The starting design is an antibody Fv that sits, in the model, against the strands of an ACT domain-containing protein from Pseudonocardiaceae. Every structure and binding effect described here is computed, and none comes from an experiment.

Target: MSITAFQVPAPRSSMLVRRRIATYFVGGVEQIPGLLEALGCLVHDLSVDVRDGVRESTMTCAVLIDAAEVEPLLNRLRDLTSVVSAELV

Starting design: VH: EVQLEQSGAELMKPGASVKISCKATGYISEFNYIEWIKQRPGHSLEWIGEIDIDYGKTYYNEKVKGKVTFTADASSNTAYMQLSSLTSEDSAVYYCARGDIFNSYWGQGTTLTVSS VL: DIELTQSPATLSVTPGDSVSLSCRASQSIRTDLHWYQQKSHESPRLLIKYTSESVSGIPSRFSGSGSGTDFTLSINSVETEDFGVYFCQQEDSIPFTFGGGTKLDIK

In silico complex, binder last:
């Protein structure tokens, strides 16, 4: 009884969402170009808090992106060597 | 600090077209888009859409498709909104706006009056 | 489109009162809800972003709370300069939308 032949209505085209992402990384300002390249999209509300050597630095930004591309974007950030974590905030 | 200066008030006839400008001045190196908002008298604010000034990428509220066209001139940091086939329902104050990590900055508004 | 329903439509208060303004979304918008103040003949001014985050230059008597579909703007000890119309806005998904507004009148 657990199988349902039910067609889920979902958008067929992109659904654009704005998402704020926090990226926690090791290092300083030299890491920012790589982080922006990994984002690969236009960035709003960029803020960077750089911590020298003792704590993770943080890059926070907002992006307008296809809902389906949100998790791939987070994974691109997480794949960078300097990135400790990336998450929606 | 960023300032947004909009073009002046417009009095138009039905069926005409109008182009409203929004010039960004001040320190702008990290700001790359402008939002457009409509406010009719006695109504709430309505998001029209946005344009990336540097790359020309646009996003429109579906309700304004065919009515509104955004353009931009990156060299002058100016965004434009053209409204076509004007009707009395287009009479409103139109704002351009943008944000940063600390604040939201709005132009002074452009009043459009469409009268028969 | 995500509808935002603000209540009450009008709120009359005496300076010094503490008040709460409600904004309810037709579906979850997570915490992507912003509050604006608009005084007569002026552009809107951002008060609170992302539900509860402070904005530079805004008095601390303004605060926000909520998540999902129910959001509140609180003004602790209303001052005469606070009268005007307050709007909520969602930026979870396009088209971004605004509530109908709550007018704050000084009694």
């Amino acid at each position: 009884m657990s199988i349902t032949a039910f067609q889920v209505p979902a958008p067929r085209s992109s659904m654009l969402v704005r998402r704020r992402i926090a990226t926690y990384f090791v290092g300083g300002v030299e890491q920012i170009p790589g982080l922006l390249e990994a984002l690969g999209c236009l960035v709003h509300d960029l803020s960077v808090d750089v911590r020298d050597g003792v704590r993770e630095s943080t890059m926070t930004c907002a992006v307008l992106i296809d809902a389906a591309e949100v998790e791939p974007l987070l994974n691109r950030l997480r794949d960078l060597t300097s990135v400790v974590s990336a998450e929606l905030v | 600090e960023v300032q947004l200066e909009q073009s002046g008030a417009e009095l138009m006839k039905p069926g005409a077209s109008v182009k409203i400008s929004c010039k960004a001045t001040g320190y702008i190196s990290e700001f790359n888009y402008i939002e457009w908002i409509k406010q009719r008298p006695g109504h709430s604010l309505e998001w029209i859409g946005e344009i990336d000034i540097d790359y020309g990428k646009t996003y429109y509220n579906e309700k304004v498709k065919g009515k509104v066209t955004f353009t931009a001139d990156a060299s002058s940091n100016t965004a434009y909104m053209q409204l076509s086939s004007l009707t009395s329902e287009d009479s409103a104050v139109y704002y351009c706006a943008r944000g940063d990590i600390f604040n939201s900055y709005w132009g002074q508004g452009t009043t459009l009056t469409v009268s028969s | 489109d995500i509808e935002l329903t603000q209540s009450p439509a009008t709120l009359s208060v005496t300076p010094g009162d503490s008040v709460s303004l409600s904004c309810r979304a037709s579906q979850s918008i997570r915490t992507d809800l912003h509050w604006y103040q608009q005084k007569s003949h002026e552009s809107p001014r951002l008060l609170i972003k992302y539900t509860s985050e402070s904005v530079s230059g805004i008095p601390s008597r303004f605060s926000g709370s909520g998540s999902g579909t129910d959001f509140t703007l609180s003004i602790n000890s209303v001052e005469t300069e606070d009268f005007g119309v307050y709007f909520c806005q969602q930026e979870d998904s396009i088209p971004f939308t605004f509530g109908g507004g709550t007018k704050l009148d000084i009694k």

Residues are numbered sequentially along each chain. Antibody residues are marked VH or VL, and unmarked residues belong to the target.

Three consecutive target arginines meet acidic antibody side chains. R18 forms salt bridges with VH E35, VH E50 and VL E91, R19 with VL D32 and VL D92, and R20 with VL E53. In CDR-L3, VL D92 and VL I94 make backbone hydrogen bonds with R18 and L16. VH Y59 and VL I94 cover the hydrophobic L16 and L64, while VH Y33 rests on H44 and VH I101 on D45 and S47. Each candidate is built from and compared with the best design so far, called the template.

What happens with VH N32E and VH Y33F in CDR-H1?

The pair is predicted to boost binding and becomes the template. VH F33 lies against H44 as the tyrosine did, suggesting that the ring is enough for this contact. VH E32 just grazes H44, where the asparagine had no lasting contact. Elsewhere, VH K57 replaces VH D52 against L42, and VL S93 reaches M15. Neither substitution can be credited alone.

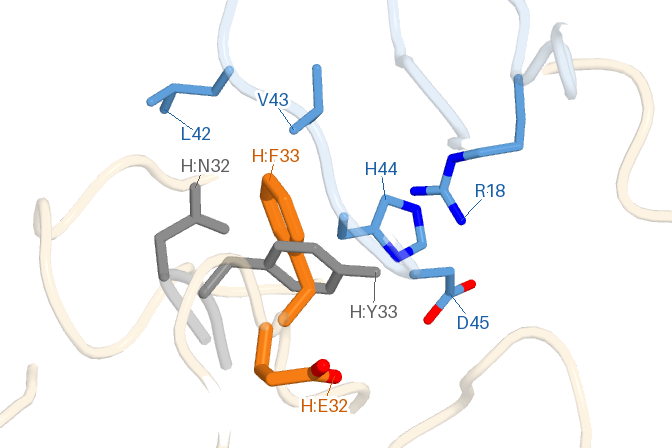
VH Y33F and VH N32E near L42, H44 and D45, with old side chains in gray, new ones in orange and target residues in blue. Only one of the repeated predictions is pictured each time, with dashes for its possible hydrogen bonds; the text follows the consensus of the predictions, so the two can differ.

How does the design fare with VH E35D and VL E53K?

This candidate is predicted to diminish binding sharply, and the model cannot place it reliably on the target. In the template, VH E35 has only a marginal contact with R18, whereas VL E53 in CDR-L2 forms a salt bridge with R20. Lysine would turn that attraction into repulsion, a plausible cause, although the shorter acid at VH 35 may contribute. The template stays.

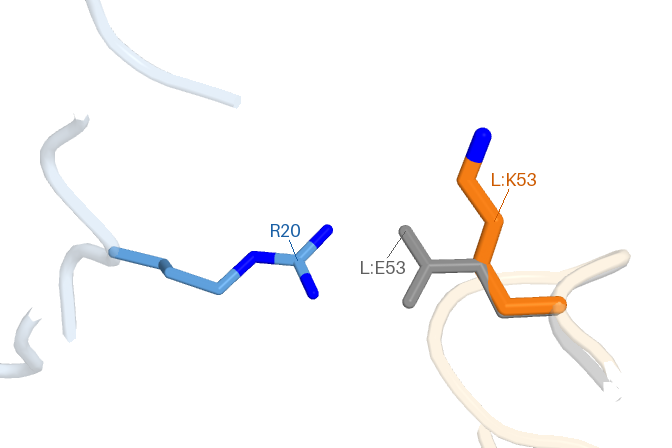
VL E53K beside R20, with the candidate laid onto the template's pose.

What comes of VH Y55M together with VL F96L?

Predicted binding is greatly diminished, with no dependable pose, so both are dropped. VH Y55 in CDR-H2 had rested on L42, and VL F96 in CDR-L3 on R18. The replacements are still hydrophobic, but they lack the flat aromatic faces that may suit these surfaces.

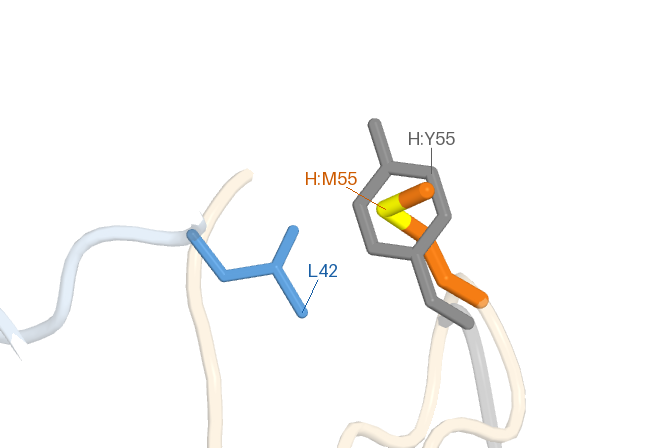
VH Y55M beside L42.

What if VH I101D is combined with VL D92N?

These substitutions are predicted to boost binding, and the template takes both. In CDR-H3, VH D101 trades the isoleucine's packing on D45 for a backbone hydrogen bond to it. VL N92 gives up the salt bridge with R19 but keeps the backbone hydrogen bonds to R18 and R19, so a charge there appears dispensable. VH D52 also returns to L42.

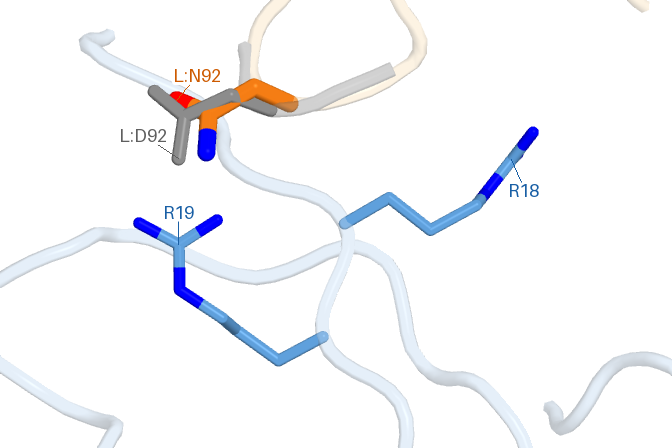
VL D92N beside R18 and R19.

Where do VH D101L and VL E91D lead?

They are predicted to diminish binding and are set aside. VH L101 packs against R20 and D45 but lacks the aspartate's backbone hydrogen bond. VL D91 preserves both the packing and the salt bridge with R18, while VH E50 loses its own bridge to that arginine. The two lost polar contacts may outweigh the added packing.

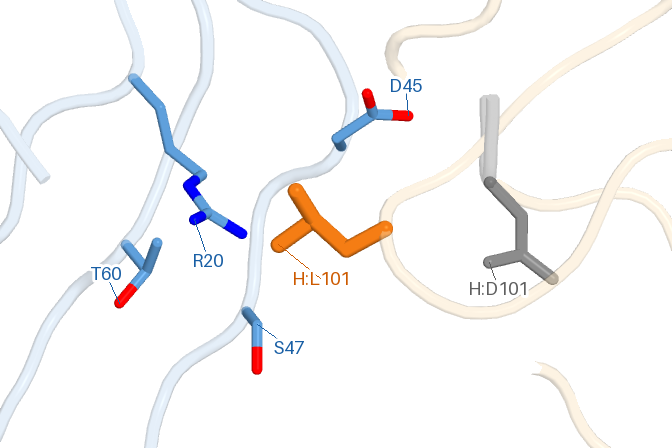
VH D101L near R20, D45, S47 and T60, with the template laid onto the new pose.

What is the effect of VH F33Q with VL R30E, VL E53A and VL N92E?

The four are predicted to diminish binding severely, leaving the pose uncertain and the template unchanged. Glutamine removes the VH 33 ring from L42 and H44, and alanine removes the acid paired with R20. Acids at VL 30 and VL 92 might seem suited to R19. Yet VL R30, despite its like charge, had packed against R19 and hydrogen-bonded to the V89 backbone, and VL N92 already bonded to R18 and R19. Any of these changes could matter.

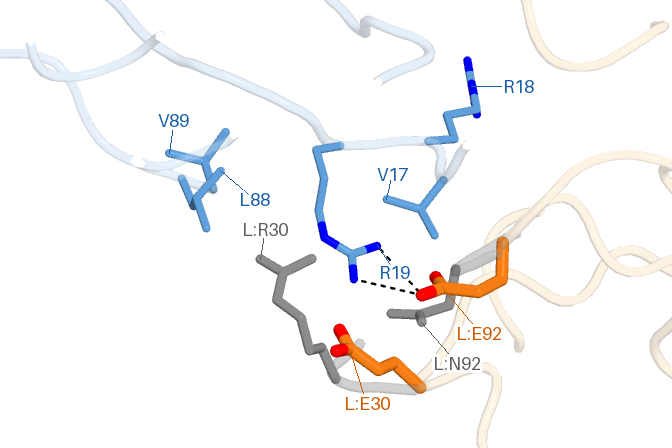
VL N92E and VL R30E near R18, R19, L88 and V89.

How about VH G99N paired with VL N92E?

Binding is predicted to diminish, so the template stands. VH G99 lay just within reach of H44, and the asparagine finds no consistent partner. VL E92 keeps the backbone bond with R18 and exchanges the one to R19 for a salt bridge. VL Y50 gains a hydrogen bond to R18, but VH E50 loses its bridge there. Adding a charge pair evidently need not improve the whole interface.

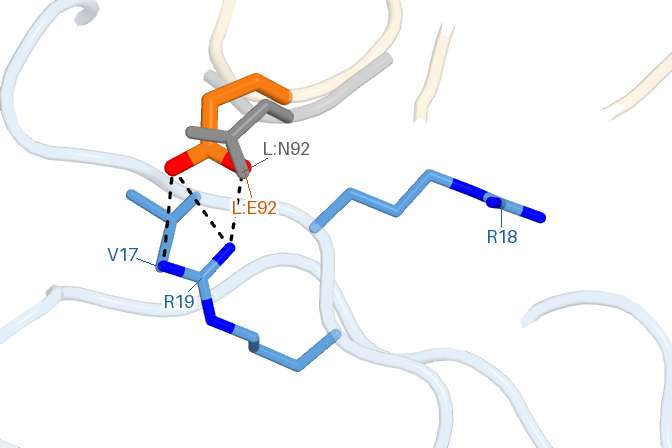
VL N92E beside V17, R18 and R19.

What follows from VH D52Y, VH D101L, VL S93M and VL I94L?

This set is predicted to boost binding and forms the next template. VH Y52 puts a ring against L42 in place of an acid. VH L101 now both packs on D45 and keeps the backbone hydrogen bond. VL M93 covers M15 as well as V17, and VL L94 preserves the isoleucine's backbone bond to L16 and its packing on L16 and L64. Meanwhile, VH F33 exchanges L42 for R18, on which VL E91 stops packing. Better coverage of hydrophobic surface with the backbone bonds intact is a reasonable explanation for the group's gain.

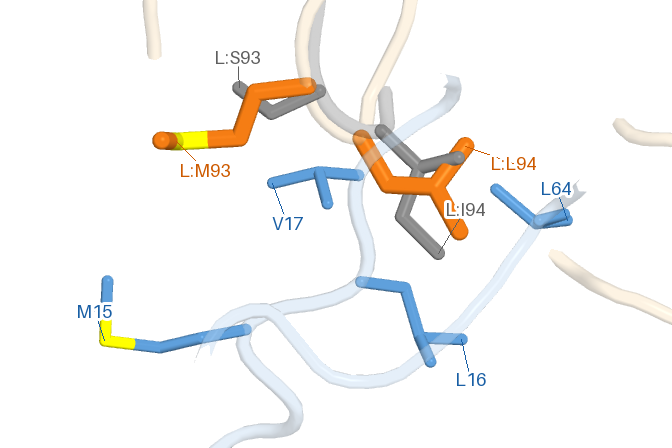
VL I94L and VL S93M beside M15, L16, V17 and L64.

What do VH E32N and VL E91D do together?

They are predicted to diminish binding substantially, and neither is kept. VH 32 has no lasting target contact with either side chain. VL D91 holds the R18 salt bridge and adds packing there, VH E35 gains a bridge to R18, and VH F33 loses its contact with it. These contacts do not explain so large a drop.

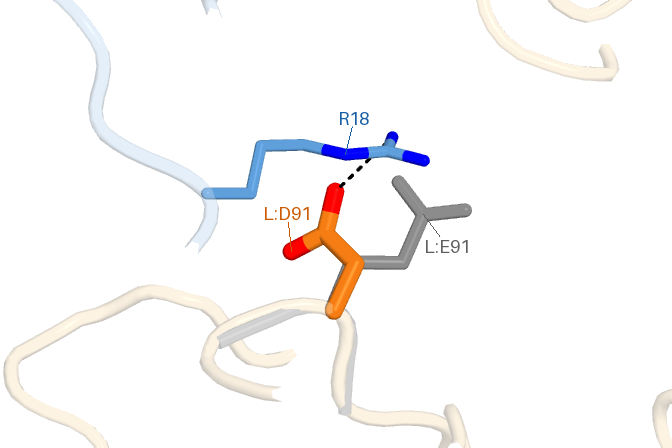
VL E91D beside R18, with the template laid onto the new pose.

How does the interface respond to VH D100S and VL D32W?

A steep decline in binding is predicted, and no trustworthy pose emerges. Serine would relieve the like-charge pairing of VH D100 with D45. Tryptophan, however, removes the salt bridge from VL D32 to R19 and brings a bulky ring into CDR-L1, which may cost more. The template is retained.

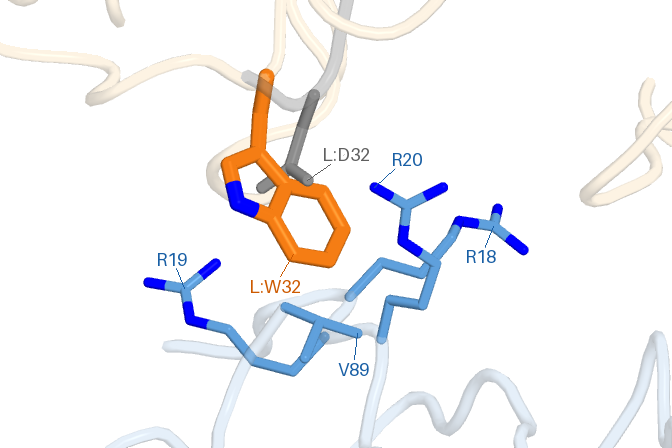
VL D32W near R18, R19, R20 and V89.

What results when VH G99M accompanies VL E91D?

The combination is predicted to boost binding and is adopted as the template. Where glycine only skimmed H44 and D45, VH M99 makes a backbone hydrogen bond to R18. VL D91 keeps the R18 salt bridge and adds packing. VH E50 switches from R18 to a hydrogen bond with H44, VH Y59 gains L42, and VH D100 packs on D45, while VH F33 leaves R18 and VH K57 leaves L42. Since VL E91D also appeared in two unfavorable candidates, its value may depend on its partners, or the methionine may drive the gain.

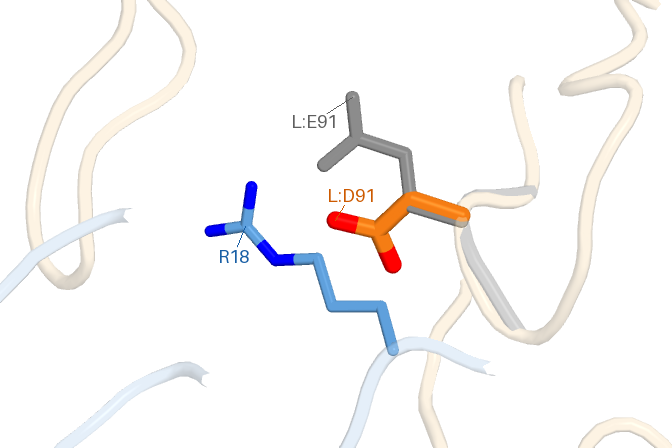
VL E91D beside R18.

What about VH Y59D and VH L101I alongside VL E53L and VL N92V?

Binding is predicted to diminish markedly, and the model finds no convincing pose, so all four are discarded. Aspartate puts a charge where VH Y59 covered L16, L42 and L64. Isoleucine branches closer to the backbone than VH L101, which by now nestles among R20, D45, L46, T60, C61 and A62. VL E53L removes the R20 salt bridge, and valine may disturb the backbone bonds from VL 92 to R18 and R19. Their separate effects are unknown.

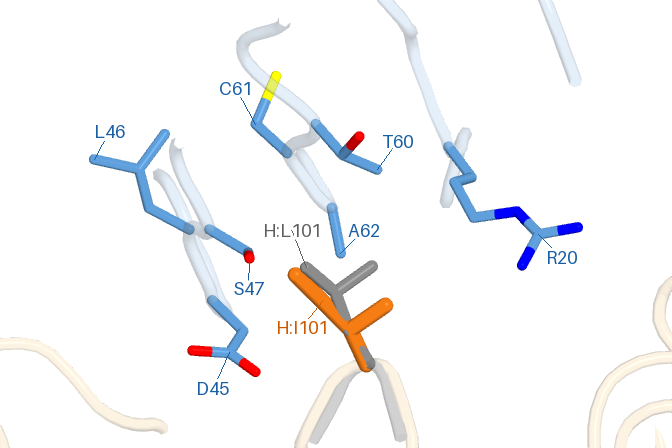
VH L101I among R20, D45, L46, T60 and A62, with the candidate laid onto the template's pose.

How do VH K57Y and VL F96H play out?

The prediction is diminished binding in a shifted pose, and the template remains. VH Y57 packs on A10 and L42 and hydrogen-bonds to the V8 backbone, whereas the lysine hardly reached L42. VL H96 hydrogen-bonds to R18, which the phenylalanine only brushed. VH E50 and VH Y52 also engage R18, but the bonds from VH M99 to R18 and VH E50 to H44 disappear. The new contacts seem to come at the expense of a better arrangement.

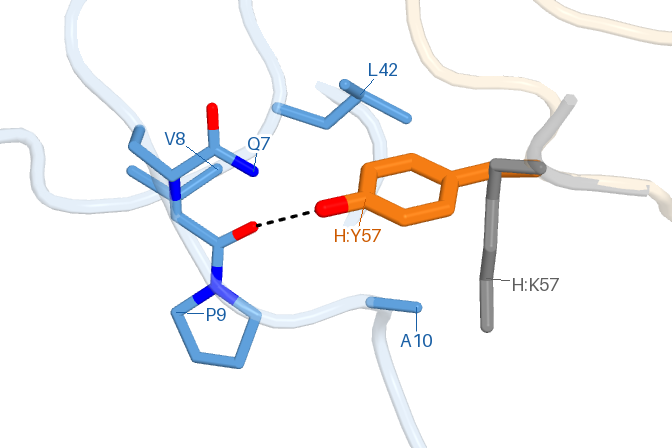
VH K57Y near V8, A10 and L42, with the template laid onto the new pose.

What do VH F33Y and VL D32S bring?

They are predicted to diminish binding considerably and are left out. VH Y33 stays on H44 but loses the phenylalanine's contact with L42. VL S32 makes no steady contact, though the aspartate was by now only at the fringe of R18 and R19. R19 even gains contacts with VL R30 and VL N92. Lost hydrophobic packing and less negative charge near the arginines may contribute, but the contacts explain the size of the effect poorly.

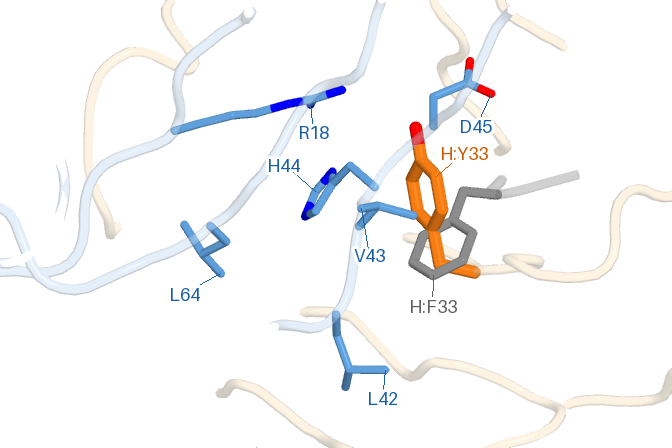
VH F33Y near R18, L42 and H44.

What happens when CDR-L3 takes VL M93F and VL F96R?

Predicted binding is strongly diminished, and the template holds. VL F93 covers M15 and V17 as methionine did. VL R96, however, sets a positive charge near R18, where the phenylalanine made only light contact. VH E50 turns from H44 to R18, VH M99 loses its bond to R18, and VH L101 loses L46. Repulsion that unsettles these contacts is a likely explanation, though the arginine was not tested alone.

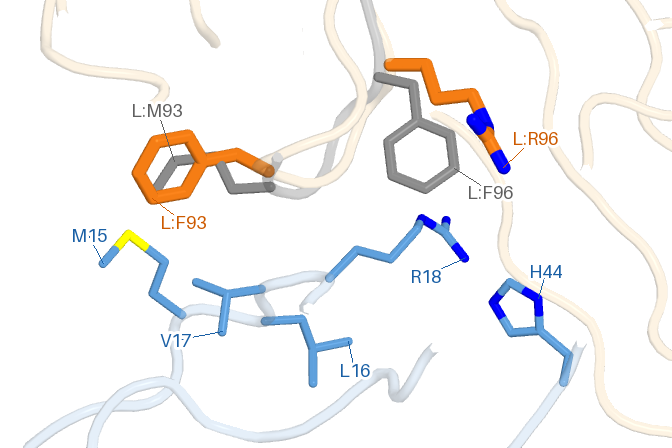
VL M93F and VL F96R near M15, V17, R18 and H44.

The best design overall is the template formed by adding VH G99M and VL E91D. Relative to the start, it carries N32E, Y33F, D52Y, G99M and I101L in VH, and E91D, D92N, S93M and I94L in VL. It is predicted to bind far better, and its interface is modelled with confidence.

Final design: VH: EVQLEQSGAELMKPGASVKISCKATGYISEFEFIEWIKQRPGHSLEWIGEIYIDYGKTYYNEKVKGKVTFTADASSNTAYMQLSSLTSEDSAVYYCARMDLFNSYWGQGTTLTVSS VL: DIELTQSPATLSVTPGDSVSLSCRASQSIRTDLHWYQQKSHESPRLLIKYTSESVSGIPSRFSGSGSGTDFTLSINSVETEDFGVYFCQQDNMLPFTFGGGTKLDIK

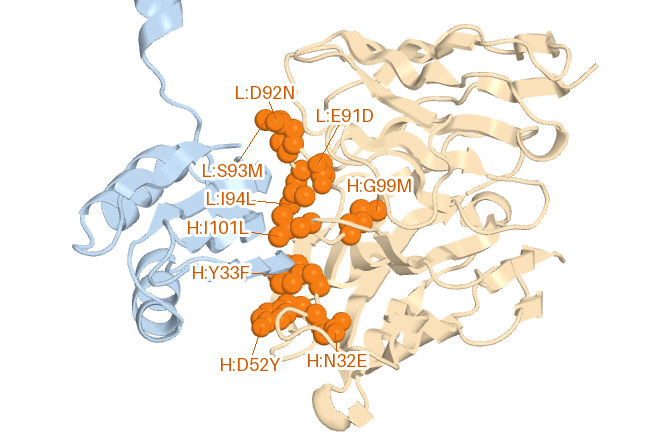
The final complex, with the target in pale blue, the antibody in pale orange and side chains that differ from the start as orange spheres.

What does this target want from a binder?

The predictions favor acids at VL 91 and VL 53 to meet R18 and R20, together with backbone hydrogen bonds from VL N92, VL L94, VH M99 and VH L101 to L16, R18, R19 and D45. Around these, they favor hydrophobic cover: aromatic rings at VH 33, 55 and 59 over H44, L42, L16 and L64, VL M93 and VL L94 along M15 to V17, and a leucine at VH 101 among R20, D45, L46 and A62.

They argue against positive charge at VL 53 or VL 96, removing the acids at VL 32 or VL 53, replacing VL F96, and putting polar side chains in place of the rings at VH 33 or VH 59. Because every candidate combined substitutions, these preferences are inferences, and an extra contact appears worthwhile only when the surrounding interface holds together.